The starting design is a 75-residue minibinder that rests against a bacterial phosphoglyceromutase through its first helix, its third helix and its C-terminal residue. The structures and outcomes discussed here all come from prediction, not measurement, and real binding may differ.

Target sequence: MKQLLMAAVLTLTGNILHAAEHVVLITIDGVRWQEAFRGLDRELALDDEYSERQQELLDLFWHDDANQRASLVMPFIHHTVMHQGVVVGNRDLGSCARLTNDYNFSYPGYNEILSGVINDDINSNAKRPNPEKTFLELLSANEQFGGRMAAFGSWDVFPYIYNTERSGIPVNVGPLAAPLTDFEHTLNLLHRDISAHWPTVRHDAFTHHYALSWLRERRPRVVHIAYGEPDDFAHDGRYDEYVLATRRVDRFVEEVWSTLQDIDGYRDNTVMFVTVDHGRGETPRDSWMHHASERAVQQYMQSLAQRFPQGIEGSDAIWMAALGPGVPASGQITTEECLTADRIAATLMTLLGEDPAKYNAVMGRVMREFLP

Starting binder sequence: MKRKLSEYSEEELIKIFDDFLVKYGIEFSSLKVSEDPEEAFAEFADKVKDIDEENAKEEFEELWNNDGVFYNAYK

In silico complex, binder last:
Amino acid sequence: MKQLLMAAVLTLTGNILHAAEHVVLITIDGVRWQEAFRGLDRELALDDEYSERQQELLDLFWHDDANQRASLVMPFIHHTVMHQGVVVGNRDLGSCARLTNDYNFSYPGYNEILSGVINDDINSNAKRPNPEKTFLELLSANEQFGGRMAAFGSWDVFPYIYNTERSGIPVNVGPLAAPLTDFEHTLNLLHRDISAHWPTVRHDAFTHHYALSWLRERRPRVVHIAYGEPDDFAHDGRYDEYVLATRRVDRFVEEVWSTLQDIDGYRDNTVMFVTVDHGRGETPRDSWMHHASERAVQQYMQSLAQRFPQGIEGSDAIWMAALGPGVPASGQITTEECLTADRIAATLMTLLGEDPAKYNAVMGRVMREFLP
Amino acid sequence: MKRKLSEYSEEELIKIFDDFLVKYGIEFSSLKVSEDPEEAFAEFADKVKDIDEENAKEEFEELWNNDGVFYNAYK
Repeated sequence: MKQLLMAAVLTLTGNILHAAEHVVLITIDGVRWQEAFRGLDRELALDDEYSERQQELLDLFWHDDANQRASLVMPFIHHTVMHQGVVVGNRDLGSCARLTNDYNFSYPGYNEILSGVINDDINSNAKRPNPEKTFLELLSANEQFGGRMAAFGSWDVFPYIYNTERSGIPVNVGPLAAPLTDFEHTLNLLHRDISAHWPTVRHDAFTHHYALSWLRERRPRVVHIAYGEPDDFAHDGRYDEYVLATRRVDRFVEEVWSTLQDIDGYRDNTVMFVTVDHGRGETPRDSWMHHASERAVQQYMQSLAQRFPQGIEGSDAIWMAALGPGVPASGQITTEECLTADRIAATLMTLLGEDPAKYNAVMGRVMREFLP
Repeated sequence: MKRKLSEYSEEELIKIFDDFLVKYGIEFSSLKVSEDPEEAFAEFADKVKDIDEENAKEEFEELWNNDGVFYNAYK
């Protein structure tokens, strides 16, 4: 009787079930598909140059079977999203997602994801206001979305990626200007007292908890949450901290999903989409710290070109994981051609029930693999 | 005519910093903010020929330590 009732509801409301009211986009800065789908790299984990906490890494993350090893690093992706949604990017299985920008580092990667438009003039991480409109800004012109967007990042460049002066999108990368709750006031106090290891970033715990509080208190339709600690540790050459931060971000992703399921209006009504803004190297070993295309190293990062004159292979290798209304439970998929990051924005707009072409006709085309 | 570091765009400063690393064979990951700022400044200032040297030293040390322009360059 309950199963028959659920089938009747789905039949009568099929069109409604694939249009979500809400989207949460999660980006994780620079986590390799290798850690996501192979798990711990034993050679990096046991290399004294890159890992101090070697036995702890083995105890937490080592398993002889690659799938079990990967699920120790990213258990939410492997235990929940793999079964309830779509996952792409495990190149060991012929599953491919990649960047289409010709730079393969943070700002161009974020622009490709957020705007769906490749712009070769976006070629540095400088704090320059983005000339391209993010899909959040495009949607904000529609009254049904306007004022119901927010972004949370661990990197102080995000206000420029969102061009907040033009867009008016709230972008939180530091203490909240107008805290609403005792918890938000406490976050502001702690944030001012706790430094990150780089002056331009913050700990993901602040980004995470500001975003969760915003979801609970302000009920936005579209949120971007940008975690950054894995990339920060990779650039420091700290593989142990990179893997630990990756595991922590997987827990944060699970907590976001759990929070959405606990809120009336979000439960069964929100798509969560998880991706990365770029990959990292694998061979030679020291390339794991780095990511840039051949064009990027030759034109803008010539200090890397001394070691990596052809760029860093793997820099464009991303992955994607999504679940929620309208996203099929297909699990890990393969396609004839790689899926590309410039198609994410249009796909998320379509899952919200919008026509991307009405907003920007030159966005990357929708990924039907993420649609019913 | 001299230009202060604060008058350069971030894109120009990133390029000047990258040229500094190339000139001296320095990987960014090998630079420690607290280890050799005076030596790094001297090498950097030689590349920025339009800079007022007195102000450039203070501004370079501030950029190196606090503004984070150079920490962002390779992310």

The binder's first helix runs from the target's A126–R128 loop to its M301–S303 segment. The third helix meets target W155 and W198–T200, and the binder ends with K75 beside target D231 and D232. Each mutant is built on the running best, initially this design, and compared with it.

The first mutant combines I14L and Y74W. Binder I14 lies against target A126, while Y74, in the third helix, touches M301 and hydrogen-bonds to S303 and, through its backbone, H235. Computed binding goes down, and the mutant cannot be placed reliably. Tryptophan adds bulk and removes a hydroxyl, and leucine branches differently, but neither can be blamed alone.

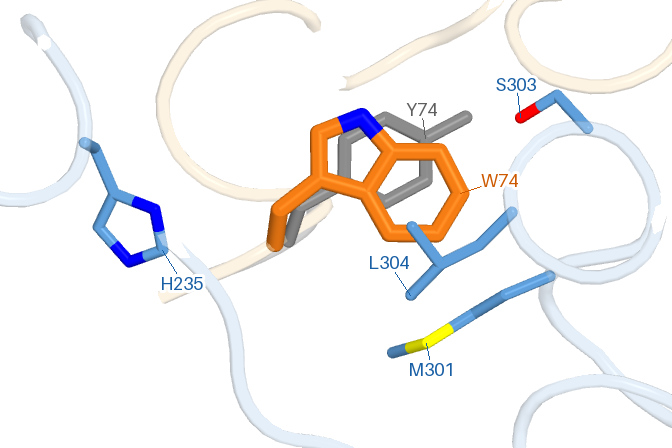
Y74W near target H235, M301, S303 and L304, with the old side chain gray, the new one orange and target residues blue. In every panel, a dashed line is a polar contact in that particular model; the discussion ignores those that don't recur across predictions.

E10K reverses a charge in the first helix, where the glutamate contacts target A126 and K127 and hydrogen-bonds to the K127 backbone. The predicted effect is negative, and the binding mode becomes uncertain. Lysine probably cannot replace that bond, and it brings positive charge toward target K127 and R128.

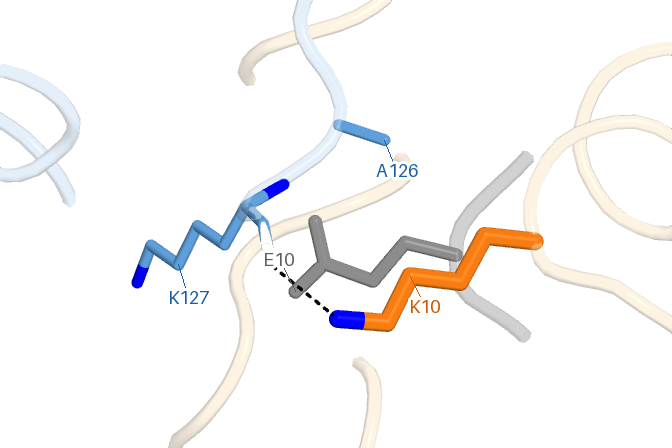
E10K beside target A126 and K127.

E10D shortens the same side chain and is paired with L21E, which replaces a leucine resting on target S303. This mutant ranks worse, with no dependable placement. Aspartate may fall short of the K127 backbone, or glutamate may suit a packing position poorly.

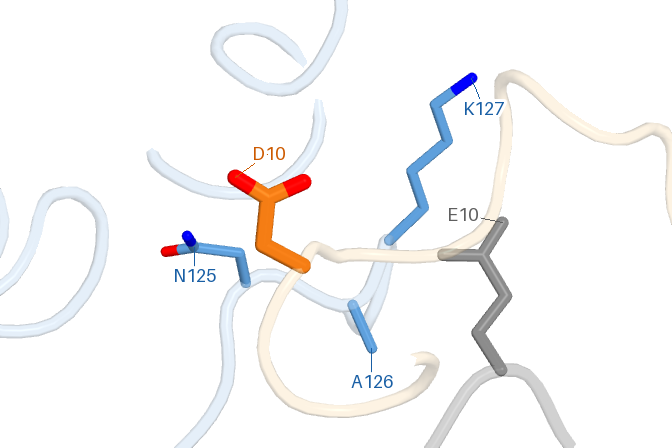
E10D, laid onto the earlier design's pose, with target N125, A126 and K127.

G25L and K75T come next. The loop glycine only grazes target Q306, whereas K75 forms salt bridges with D231 and D232, lies against W155 and W198, and bonds through its backbone to S106 and N125. The pair is predicted to diminish binding and yields no trustworthy complex. Threonine lacks lysine's charge and reach, although leucine could also strain the loop.

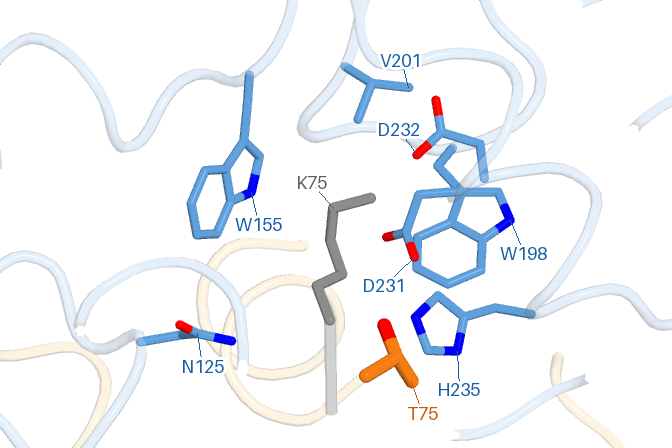
K75T, laid onto the earlier design's pose, among target N125, W155, W198, V201, D231, D232 and H235.

E10Y and N72W introduce two aromatics, one at the contact with target A126 and K127, the other in the third helix. There, N72 touches and hydrogen-bonds to target W155 and T200, and its backbone bonds to N125. Computed binding goes down, leaving the pose unresolved. Either ring might disrupt closely fitted polar contacts.

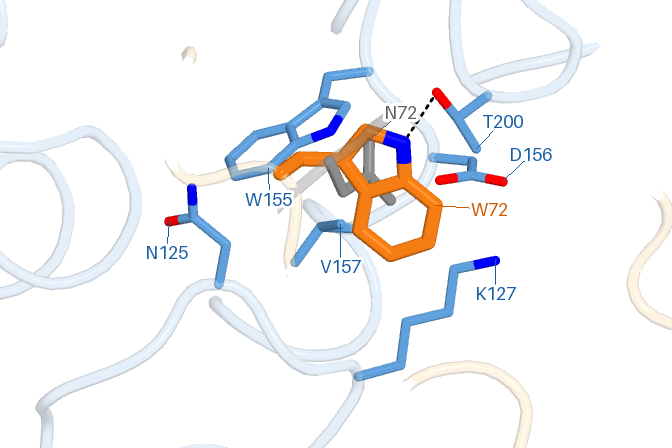
N72W with target N125, K127, W155, D156, V157 and T200.

I26T and V33W alter loop positions following the first helix. I26 just brushes target S303, and V33 has no lasting contact. The mutant ranks far better and becomes the running best. The T26 backbone now bonds to target Q306, binder E27 settles against S303 and L304, and binder I14 reaches Y300, while W33 makes no consistent contact. The loop may have adopted a more suitable shape, though the contribution of each substitution is unknown.

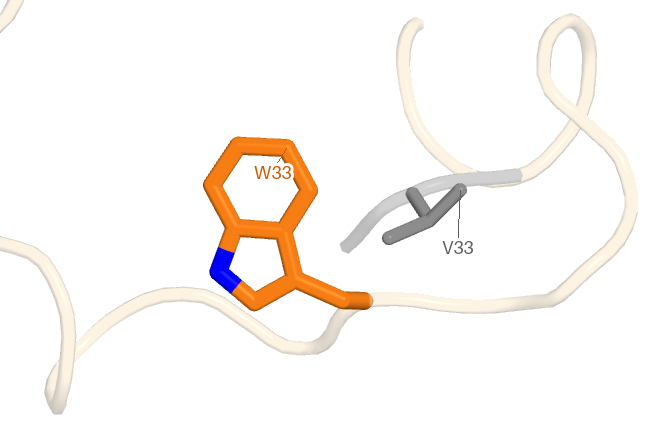
V33W, with no target residue close enough to be drawn.

N65Y replaces a third-helix asparagine that has no regular contact with the target. It is predicted to boost binding and is carried forward. The tyrosine also stays clear of the target, but binder K15 gains a hydrogen bond to target Q302. The effect is presumably indirect, and the contacts do not reveal its cause.

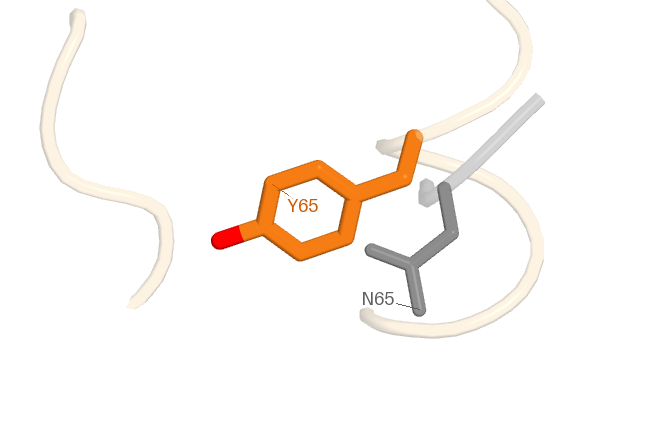
N65Y, with no target residue within drawing range.

K15R changes that first-helix partner of target Q302, together with F28L in the loop, where phenylalanine lies against target W198 and H235. The predicted effect is strongly negative, and no reliable arrangement emerges. Losing the ring may weaken packing on those aromatic residues, but arginine could also contribute.

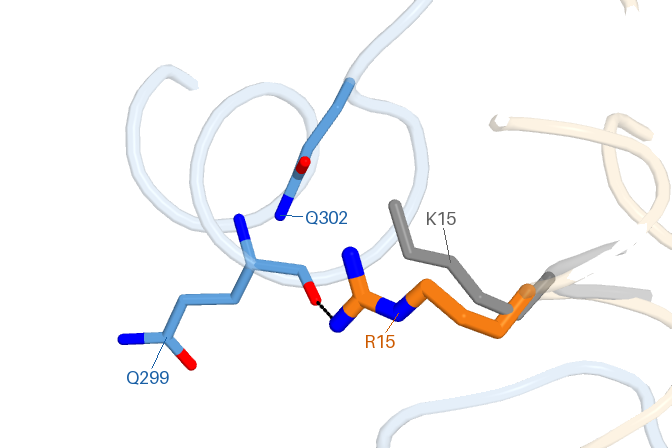
K15R near target Q299 and Q302.

K75R keeps the positive charge of the terminal lysine, which pairs with target D231 and D232 and touches W155 and W198. Computed binding goes down sharply. Arginine retains both salt bridges and adds one to target D29, but leaves W198. Elsewhere, binder T26 loses target Q306, and binder E27 leaves S303 and L304 to touch R307 and approach the like-charged D286. The larger side chain may shift the binder, costing more in the loop than an extra salt bridge returns.

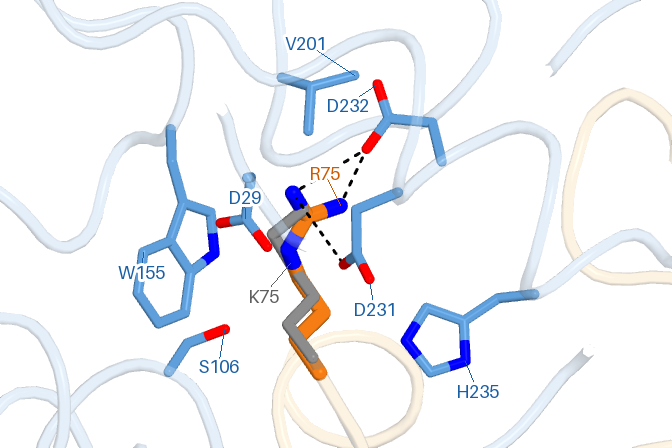
K75R among target D29, S106, W155, V201, D231, D232 and H235.

E27D shortens the loop glutamate that rests on target S303 and L304. The mutant ranks better and takes over as the running best. Aspartate keeps both contacts, binder F28 gains target H290 and L304, and binder Y71 forms a hydrogen bond to D232, although F28 and K75 both lose W198. The shorter acid may let the neighbouring ring fit more closely.

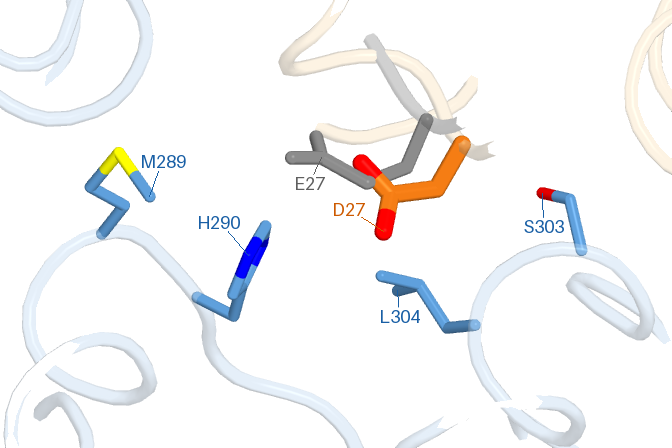
E27D with target M289, H290, S303 and L304.

Y24N exchanges a first-helix tyrosine, which has no persistent target contact, for a small polar residue. The predicted effect is negative. Asparagine likewise stays off the target. Binder S29 and D67 gain hydrogen bonds to target H235 and K127 respectively, but binder I14 loses Y300, and binder D27 loses S303 and L304. The tyrosine may support the binder's own structure near the loop.

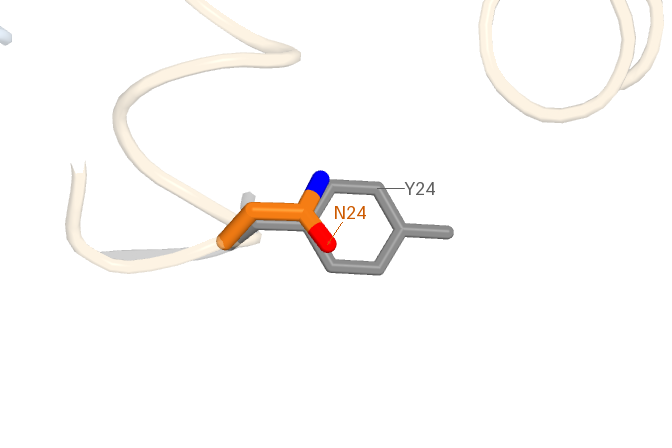
Y24N, with no target residue near enough to show.

N66D puts a negative charge on a third-helix position with no stable target contact. It is predicted to diminish binding greatly. The aspartate only skims target P199, and binder S29 bonds to the target H235 backbone, while binder F28 loses H235, H290 and L304. That lost packing may account for the decline, though how the substitution causes it is unclear.

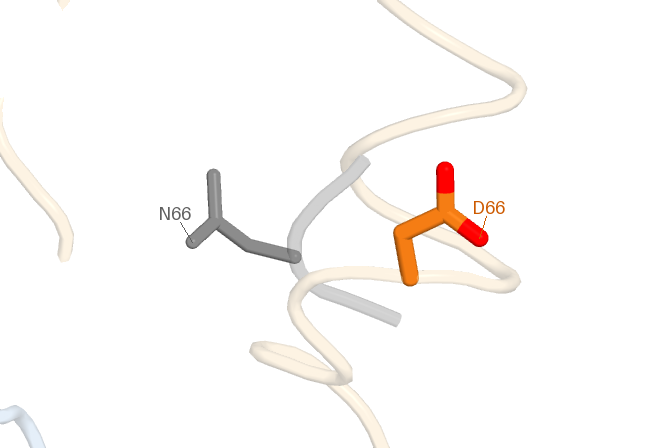
N66D, with the old binder laid onto the new pose and no target residue close enough to be drawn.

F28L, now on its own, removes the ring lying against target H235, H290 and L304. The mutant ranks far worse. Leucine touches W198 instead, and although binder Y74 gains a bond to target S303, binder V22, T26 and D27 lose contacts with Q302, Q306 and S303 respectively. The ring probably anchors the loop, which would also fit the earlier result for F28L with K15R.

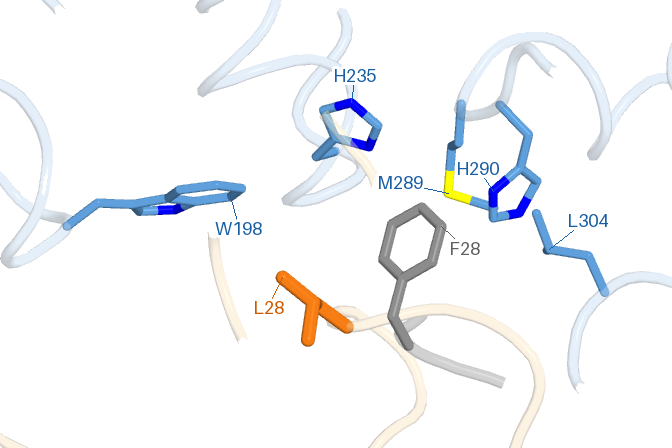
F28L with target W198, H235, M289, H290 and L304.

The best design overall carries I26T, E27D, V33W and N65Y. It ranks far better than the start, and its interface is predicted with confidence. In this complex, binder W33 does lie against target W198 and P199.

Final binder sequence: MKRKLSEYSEEELIKIFDDFLVKYGTDFSSLKWSEDPEEAFAEFADKVKDIDEENAKEEFEELWYNDGVFYNAYK

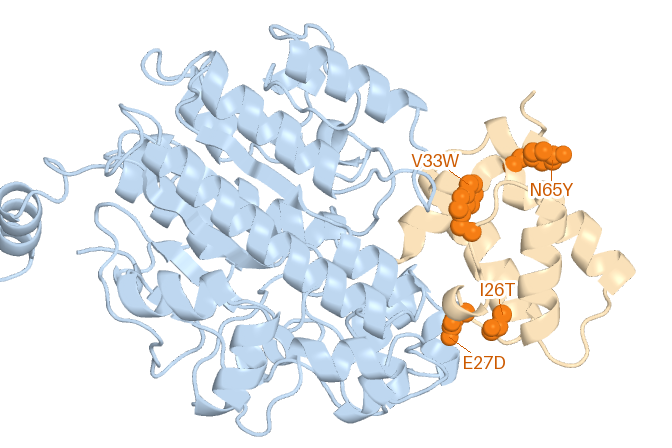
The final complex, with the target pale blue, the binder pale orange and side chains that differ from the start as orange spheres.

For this target, the predictions favor a binder with glutamate at position 10 facing the target's K127 backbone, an aromatic F28 against target H235, H290 and L304, and a short acid at 27 beside target S303 and L304. At 75 they prefer lysine to arginine for pairing with target D231 and D232. Binder D18 and N72 supply further hydrogen bonds, and I14, Y71 and Y74 supply packing, though none was varied alone. T26 and W33 are supported only as a pair. Away from direct contact, tyrosine is favored at 24 and 65. The predictions argue against a positive charge at 10, leucine at 28, aspartate at 66, and new polar contacts gained at the expense of the loop's packing.